Target, an HPr-rel-A system PqqD family peptide chaperone from unclassified Roseateles (possibly one domain of it): MSSRWLPSGIAQIRRYWDGDIGGVVFDQASGDTHFLDALAFELLELADSQPLEVEPLSRLLFDDAPSLQDGEAEFRVHSALRHLQALGLLHEQLS

Starting binder, a 112-residue nanobody: EVQLVESGGGLVQAGGSLRLSCVASGIGIRLLAMAWYRQPPGNERDWVATILSGGTRYADSVKGRFTVSRDNAKNTLYLQMNSLEPEDTATYYCFDLIREIWGQGTLVTVSS

The predicted pose of the binder on its target:
């Protein structure tokens, strides 16, 4: 049983920086600019197409048996999603 | 140990074309956010191209000549290099932006 993560629907502009390890998102309503690393940036992009869930995303990014044993892949994905929620870019839909 | 492995480098005449490949060594690795860099002899490593789920970006010096792509079924990153010039001579590296892992590099030499 896992929660779903959905876009907040805020008007925003995203730009991954040329030759860099991350990008920015500009929140047009608040005027805030947020730096996102590559993982967070990609998760925000993927969320536009479908709701996200931690376990399937962990398999997509780190489909390797050792990561399931120590939970590191799921921790990284879940932490990035919570960061995006704290910025108001995604929200967790409880079921 | 997981490593990125580039291939497809070699000697080519100016005006020629080459396609580089980058594949993760190991089972279950997914290539998603990736970039190509190059290091000309005696110079710094320069950014060439980036591919994300939302699109691609290119350095001005290679726009229109180079194309980055990814074959999800093969989990392989490609760099198609057309209209090669001697200035494109470099060791080319793929880089995984999420895992922050460099490949070992593949040498491209463009002769005039």

The site combined a helical surface, including target A38, L39, E42, L60 and L61, with a strand running from R15 to D18. The binder's CDR1 lay by target L60, L61 and D63, CDR2 spanned target Y16 and E42, and CDR3 reached target A38 and L39. Numbering is sequential along each chain, with no antibody scheme applied. All structures were computed, not measured, so every effect on binding is a prediction.

With S53H, I98F and R99M, the complex was predicted to form far less readily. Binder S53 had hydrogen-bonded to target E42, binder I98 had rested against target A38 and L39, and binder R99 had hydrogen-bonded to the backbone of target L61. The mutant had no reliable pose, and no single edit could be blamed.

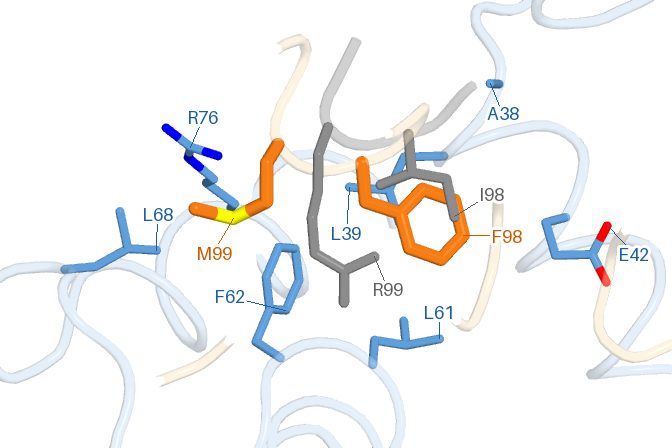
I98F and R99M near target A38, L39, E42 and L61, with old side chains gray, new ones orange and target residues blue. Only one of the repeated predictions is pictured each time, with dashes for its possible hydrogen bonds; a bond that most other predictions lack is treated as absent in the text.

The I29L mutant was compared with the best design so far, still the starting one, and its modelled binding was judged worse. Either side chain only grazed target D63. Elsewhere, binder I98 lost a backbone hydrogen bond to target R76, so the effect may have been indirect.

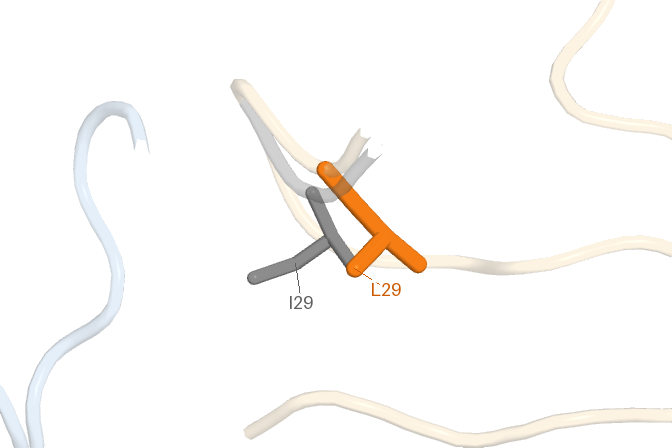
I29L, with no target residue near enough to be drawn.

L97I gave a far worse predicted binder. The CDR3 leucine had lain against target Y16 and I21, whereas the mutant could not be placed with confidence. Isoleucine is equally hydrophobic but branches nearer the backbone, which may have disturbed the loop.

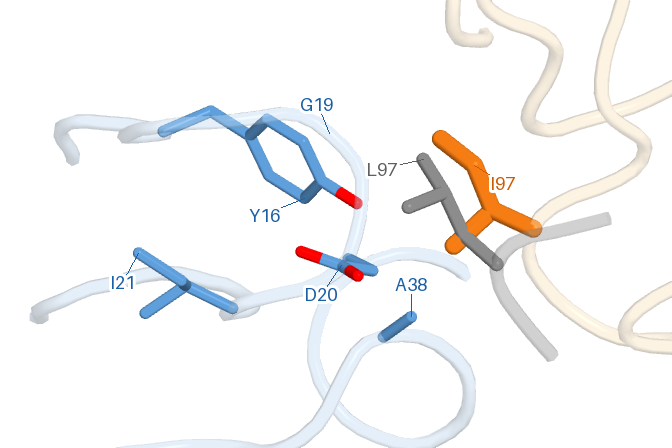
L97I beside target Y16, I21 and A38.

The F95V edit severely compromised predicted affinity. The phenylalanine had only brushed target I21, and valine kept no consistent contact. Binder Y37 gained a hydrogen bond to the backbone of target G19, while binder I98 lost its bond to target R76. The ring may have mattered chiefly as a support for CDR3.

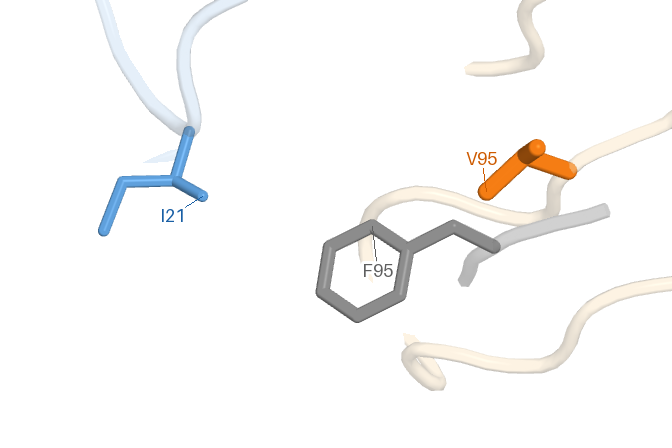
F95V beside target I21.

Once G28V, A33G and L52V were made, the binder was expected to grip far more loosely. Binder G28 had formed a backbone hydrogen bond with target D63, binder A33 had touched target E42, and binder L52 had met target Y16 and E42. Restricting a glycine and shortening contact side chains could each have hurt, but no dependable pose emerged to tell.

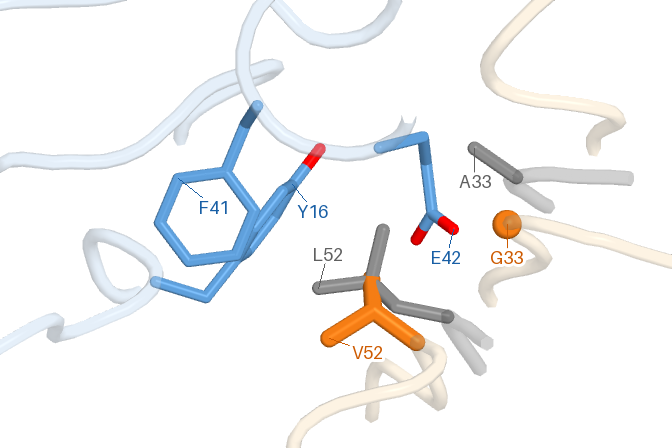
L52V and A33G among target Y16, F41 and E42.

With L52R, R57N and I98L, the complex was predicted to form less readily. Binder R52 kept target Y16 but lost E42, despite its complementary charge. Binder N57 settled against target Y16, giving up a salt bridge with target D18 and a like-charge approach to R15. Binder L98 touched target A38 and E42 but no longer L39 or R76. New CDR2 contacts with target E45 and L46 evidently did not compensate.

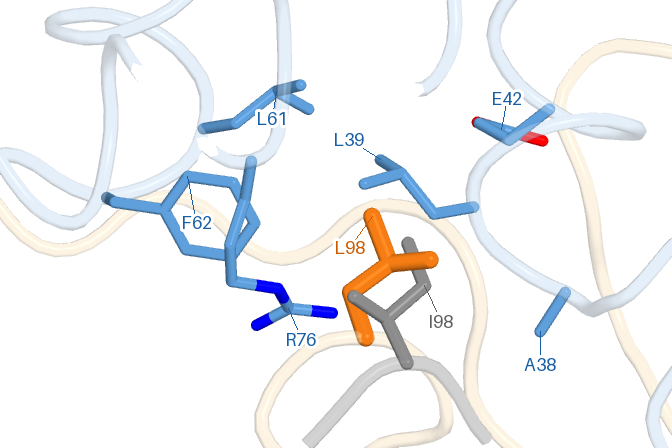
I98L among target A38, L39, E42 and R76.

The S53G mutant's modelled binding was judged far worse, and its pose was uncertain. Serine had hydrogen-bonded to target E42 through both backbone and side chain. Glycine removed the hydroxyl and probably loosened the CDR2 turn.

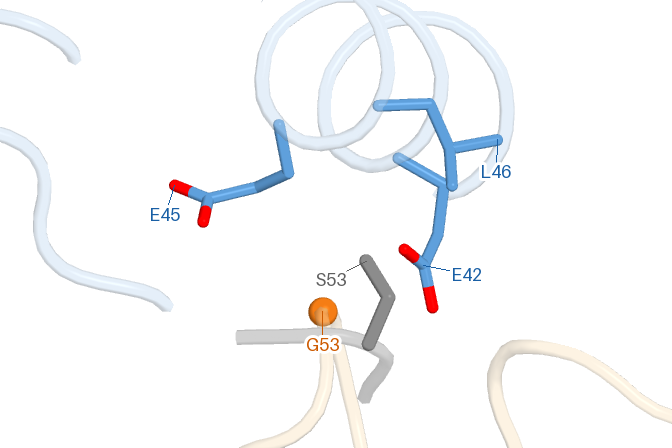
S53G laid onto the earlier design's pose, near target E42, E45 and L46.

I29Y, L32V and L52H together made a far worse predicted binder. Binder Y29 went from the edge of the interface to contact and a backbone hydrogen bond with target D64. Binder V32 kept target L61 and added E42, while binder H52 kept target Y16 but lost E42. Contacts were mostly gained, so they did not explain so large a decline.

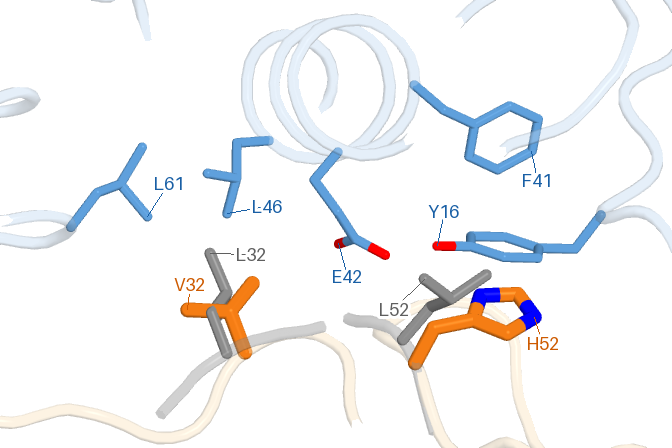
L52H and L32V among target Y16, F41, E42 and L61.

The G28F, L52N and R99F edits sharply reduced predicted affinity and left no trustworthy pose. Rings replaced the residues that had hydrogen-bonded to target D63 and L61, and a polar amide replaced the leucine against target Y16 and E42. Any of these could have been responsible.

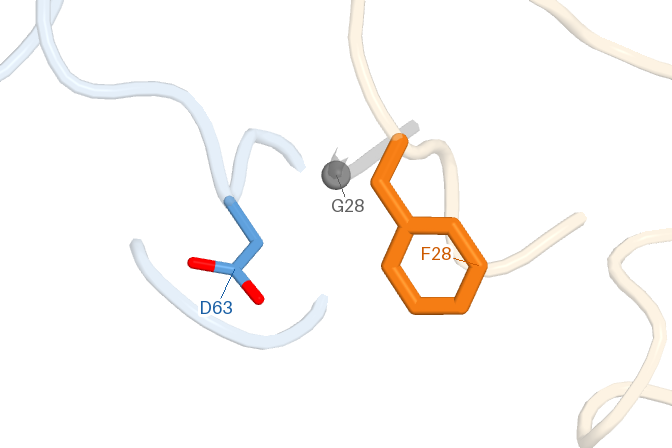
G28F laid onto the earlier design's pose, beside target D63.

Once T50S was made, the binder was expected to hold the target far more loosely. Threonine had rested against target Y16, and the serine mutant found no convincing placement. Losing a methyl group while keeping the hydroxyl may have left this spot too polar.

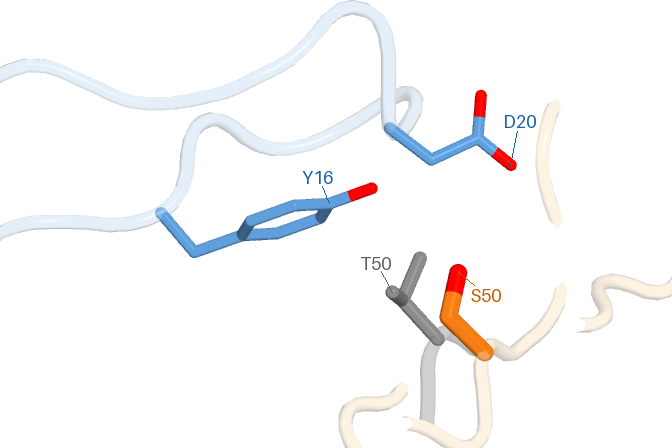
T50S beside target Y16 and D20.

With T50A, S53H and R57W, the complex was predicted to form more readily, and this mutant became the best design so far. Binder A50 touched target W17 instead of Y16. Binder H53 kept the backbone hydrogen bond to target E42 and extended over E45 and L46. Binder W57 traded charged contacts for packing against target Y16 and W17. Binder L52 and L97 also met target W17, with L52 leaving Y16 and E42. A hydrophobic cluster around that target tryptophan plausibly helped, though no edit could be credited alone. S53H had also appeared in the first mutant, so its accompanying edits mattered.

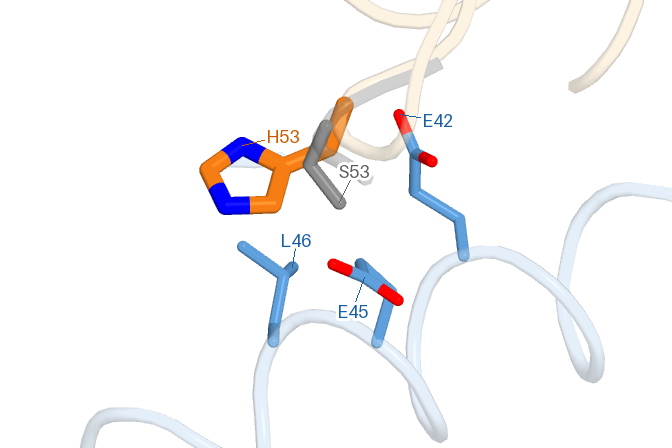
S53H beside target E42, E45 and L46.

The L52F mutant was compared with this new design, and its modelled binding was judged better, so it was carried forward. Leucine had touched target W17 and F41, and phenylalanine kept both while reaching A38 and E42. Binder A33 gained packing and a backbone hydrogen bond with target E42, and binder H53 bonded to target S49, though binder L97 left target W17. The larger, nonpolar ring appeared to fill the space between the target's strand and helix more completely.

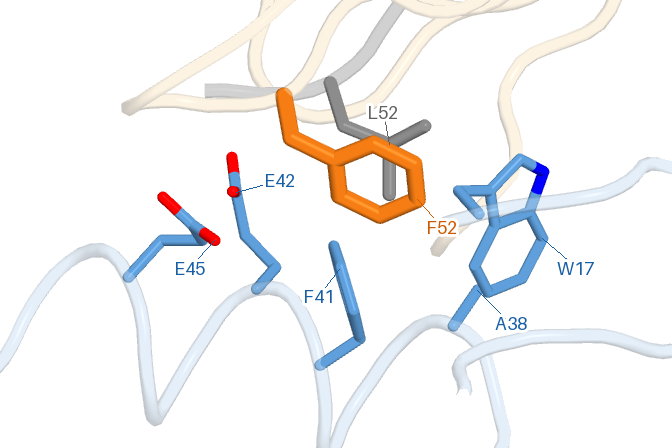
L52F among target W17, A38, F41 and E42.

A33S brought essentially no change in predicted binding and was not kept. Alanine's packing and backbone hydrogen bond with target E42 gave way to a side-chain hydrogen bond, and binder L97 lost target A38. The exchange seemed roughly even.

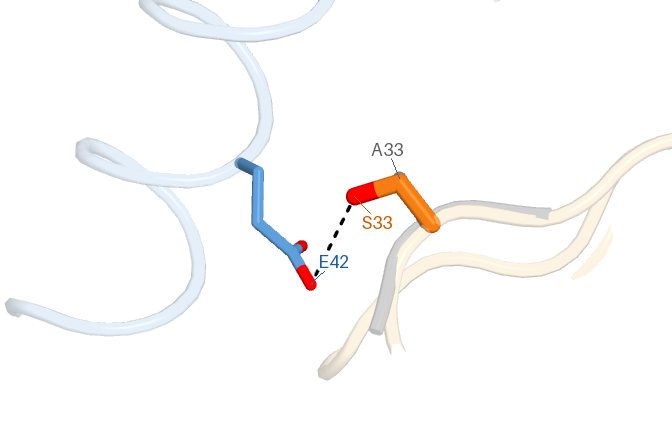
A33S beside target E42.

The G28E edit badly weakened predicted affinity, leaving the pose unresolved. By now the glycine only skimmed target D63. Glutamate might have been repelled by that aspartate, but valine and phenylalanine had also appeared here in much poorer mutants, so the loop may simply have needed glycine's flexibility.

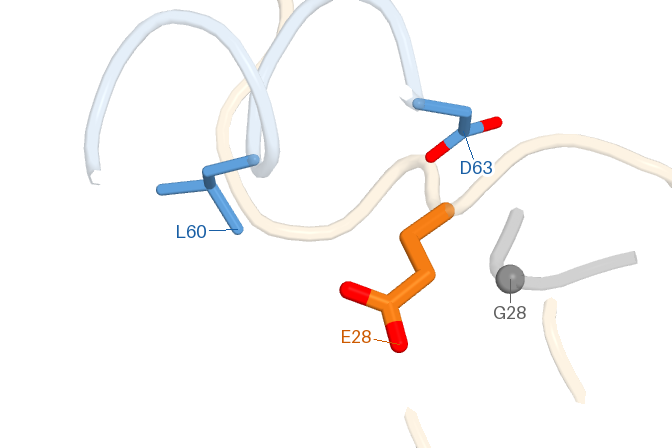
G28E laid onto the earlier design's pose, near target L60 and D63.

Once I29N, R30H and F52L were made, the expected grip was far looser. Position 29 stayed peripheral, shifting from target D63 to D64, and binder H30 retained little of the arginine's contact with target L60. Binder L52 gave up target A38 and E42, while binder A33 and G54 lost their backbone hydrogen bonds to target E42 and E45. This agreed with the earlier gain from phenylalanine, although the CDR1 edits could also have contributed.

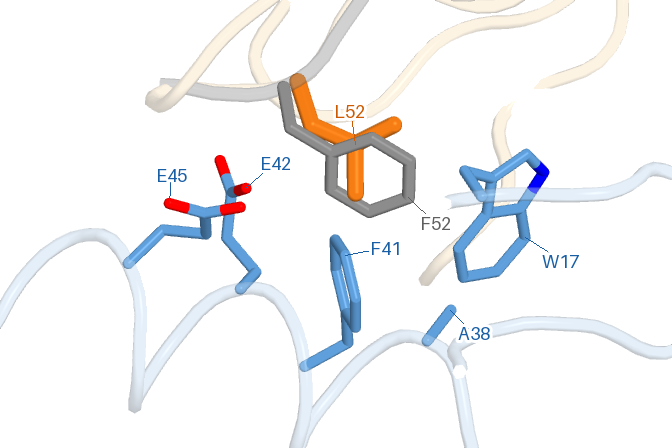
F52L among target W17, A38, F41 and E42.

With G55R, W57M and R99V, the complex was predicted to form far less readily and had no credible pose. Binder G55 had lain just within reach of target E45, and binder W57 had covered target R15, Y16 and W17. Binder R99 had bonded to the backbone of target L61 and formed a salt bridge with D63. The aromatic surface and the charge pair went together, so their costs could not be separated.

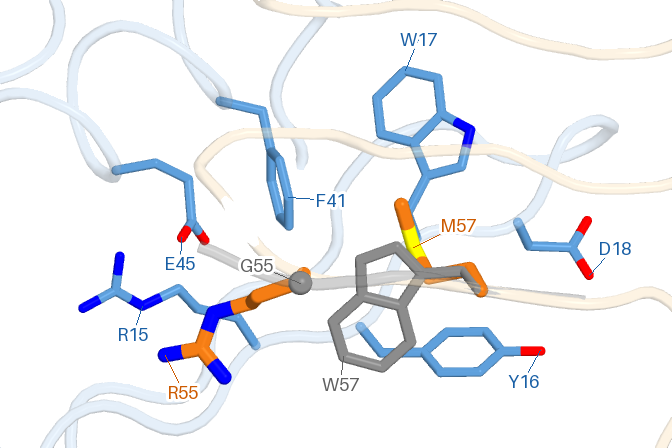
W57M and G55R laid onto the earlier design's pose, near target R15, Y16, W17 and E45.

The L97M mutant's modelled binding was judged about equivalent, and leucine was retained. Methionine kept target A38 and added W17, while binder I98 lost A38. Like leucine, methionine is unbranched next to the backbone, which may explain why it was tolerated where isoleucine, in the starting design, was not.

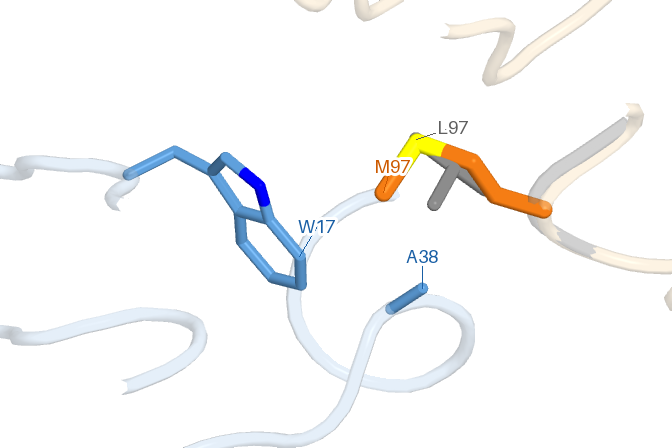
L97M beside target W17 and A38.

F52K yielded a far worse predicted binder, with no well-defined pose. The ring had sat among target W17, A38, F41 and E42. Lysine probably brought charge into a largely hydrophobic space, and as with arginine earlier, the nearby glutamate offered no evident rescue.

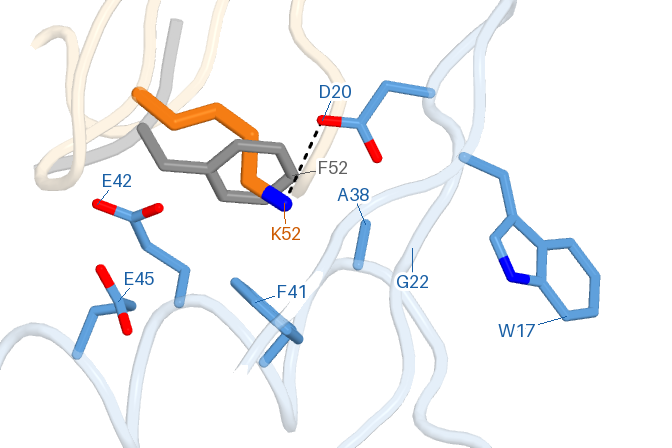
F52K among target W17, A38, F41 and E42.

The H53K, G54D and I98L edits greatly lowered predicted affinity and shifted the pose. Binder K53 held none of the histidine's contacts with target E42, E45, L46 and S49. Binder D54 lost the backbone hydrogen bond to target E45, perhaps through repulsion, and merely grazed target R15. Binder L98 left target A38, L39, E42 and F62 for F35. With the whole binder displaced, the cause could not be narrowed to one edit.

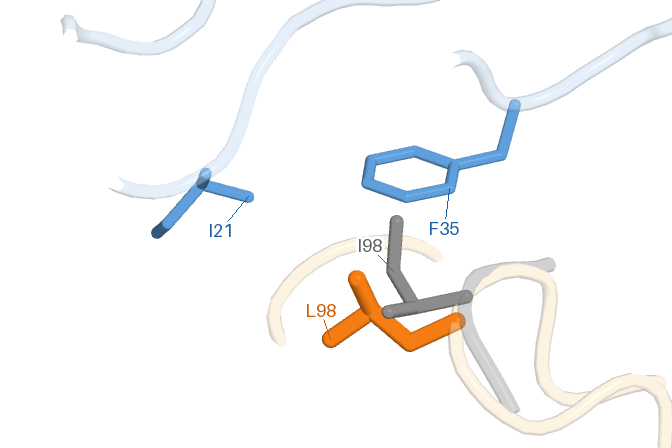
I98L near target I21 and F35, with the old binder laid onto the new pose.

The best design overall carried T50A, L52F, S53H and R57W. It was predicted to bind far better than the start, with a confidently modelled interface.

Final binder: EVQLVESGGGLVQAGGSLRLSCVASGIGIRLLAMAWYRQPPGNERDWVAAIFHGGTWYADSVKGRFTVSRDNAKNTLYLQMNSLEPEDTATYYCFDLIREIWGQGTLVTVSS

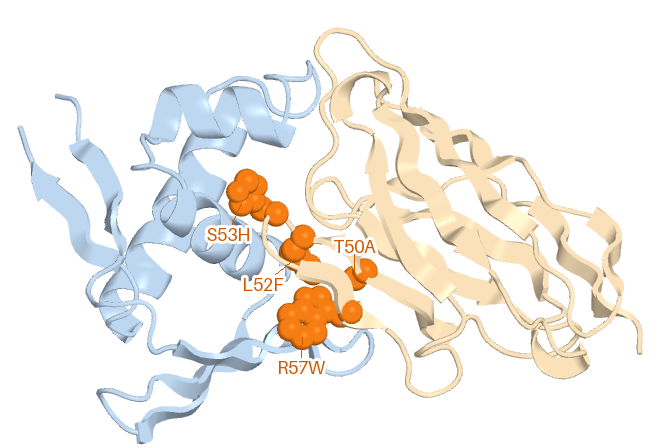
The whole final complex, with the target pale blue, the binder pale orange and side chains that differ from the start as orange spheres.

The predictions favored a binder that covered target W17 and the neighboring helix with aromatic side chains. The clearest case was phenylalanine at binder position 52, between target W17, A38, F41 and E42. Alanine at 50, histidine at 53 and tryptophan at 57 were favored as a set, with the histidine along the helix and the tryptophan across the strand. Framework W47 also lay against target W17, D18 and G19.

Target E42 and E45 were met by backbone hydrogen bonds from binder positions 33, 53 and 54, with either alanine or serine acceptable at 33. In CDR3, the models favored keeping F95, leucine or methionine at 97, and I98 against target A38, L39 and F62. Binder R30 and L32 covered the region of target L60 and L61, and binder R99 paired with target D63, though none of these was changed alone.

The predictions argued against charged, polar or smaller residues at binder position 52, serine at 50, glycine at 53 and isoleucine at 97. They also favored leaving binder G28 and I29 intact, since even residues with little target contact were costly to replace.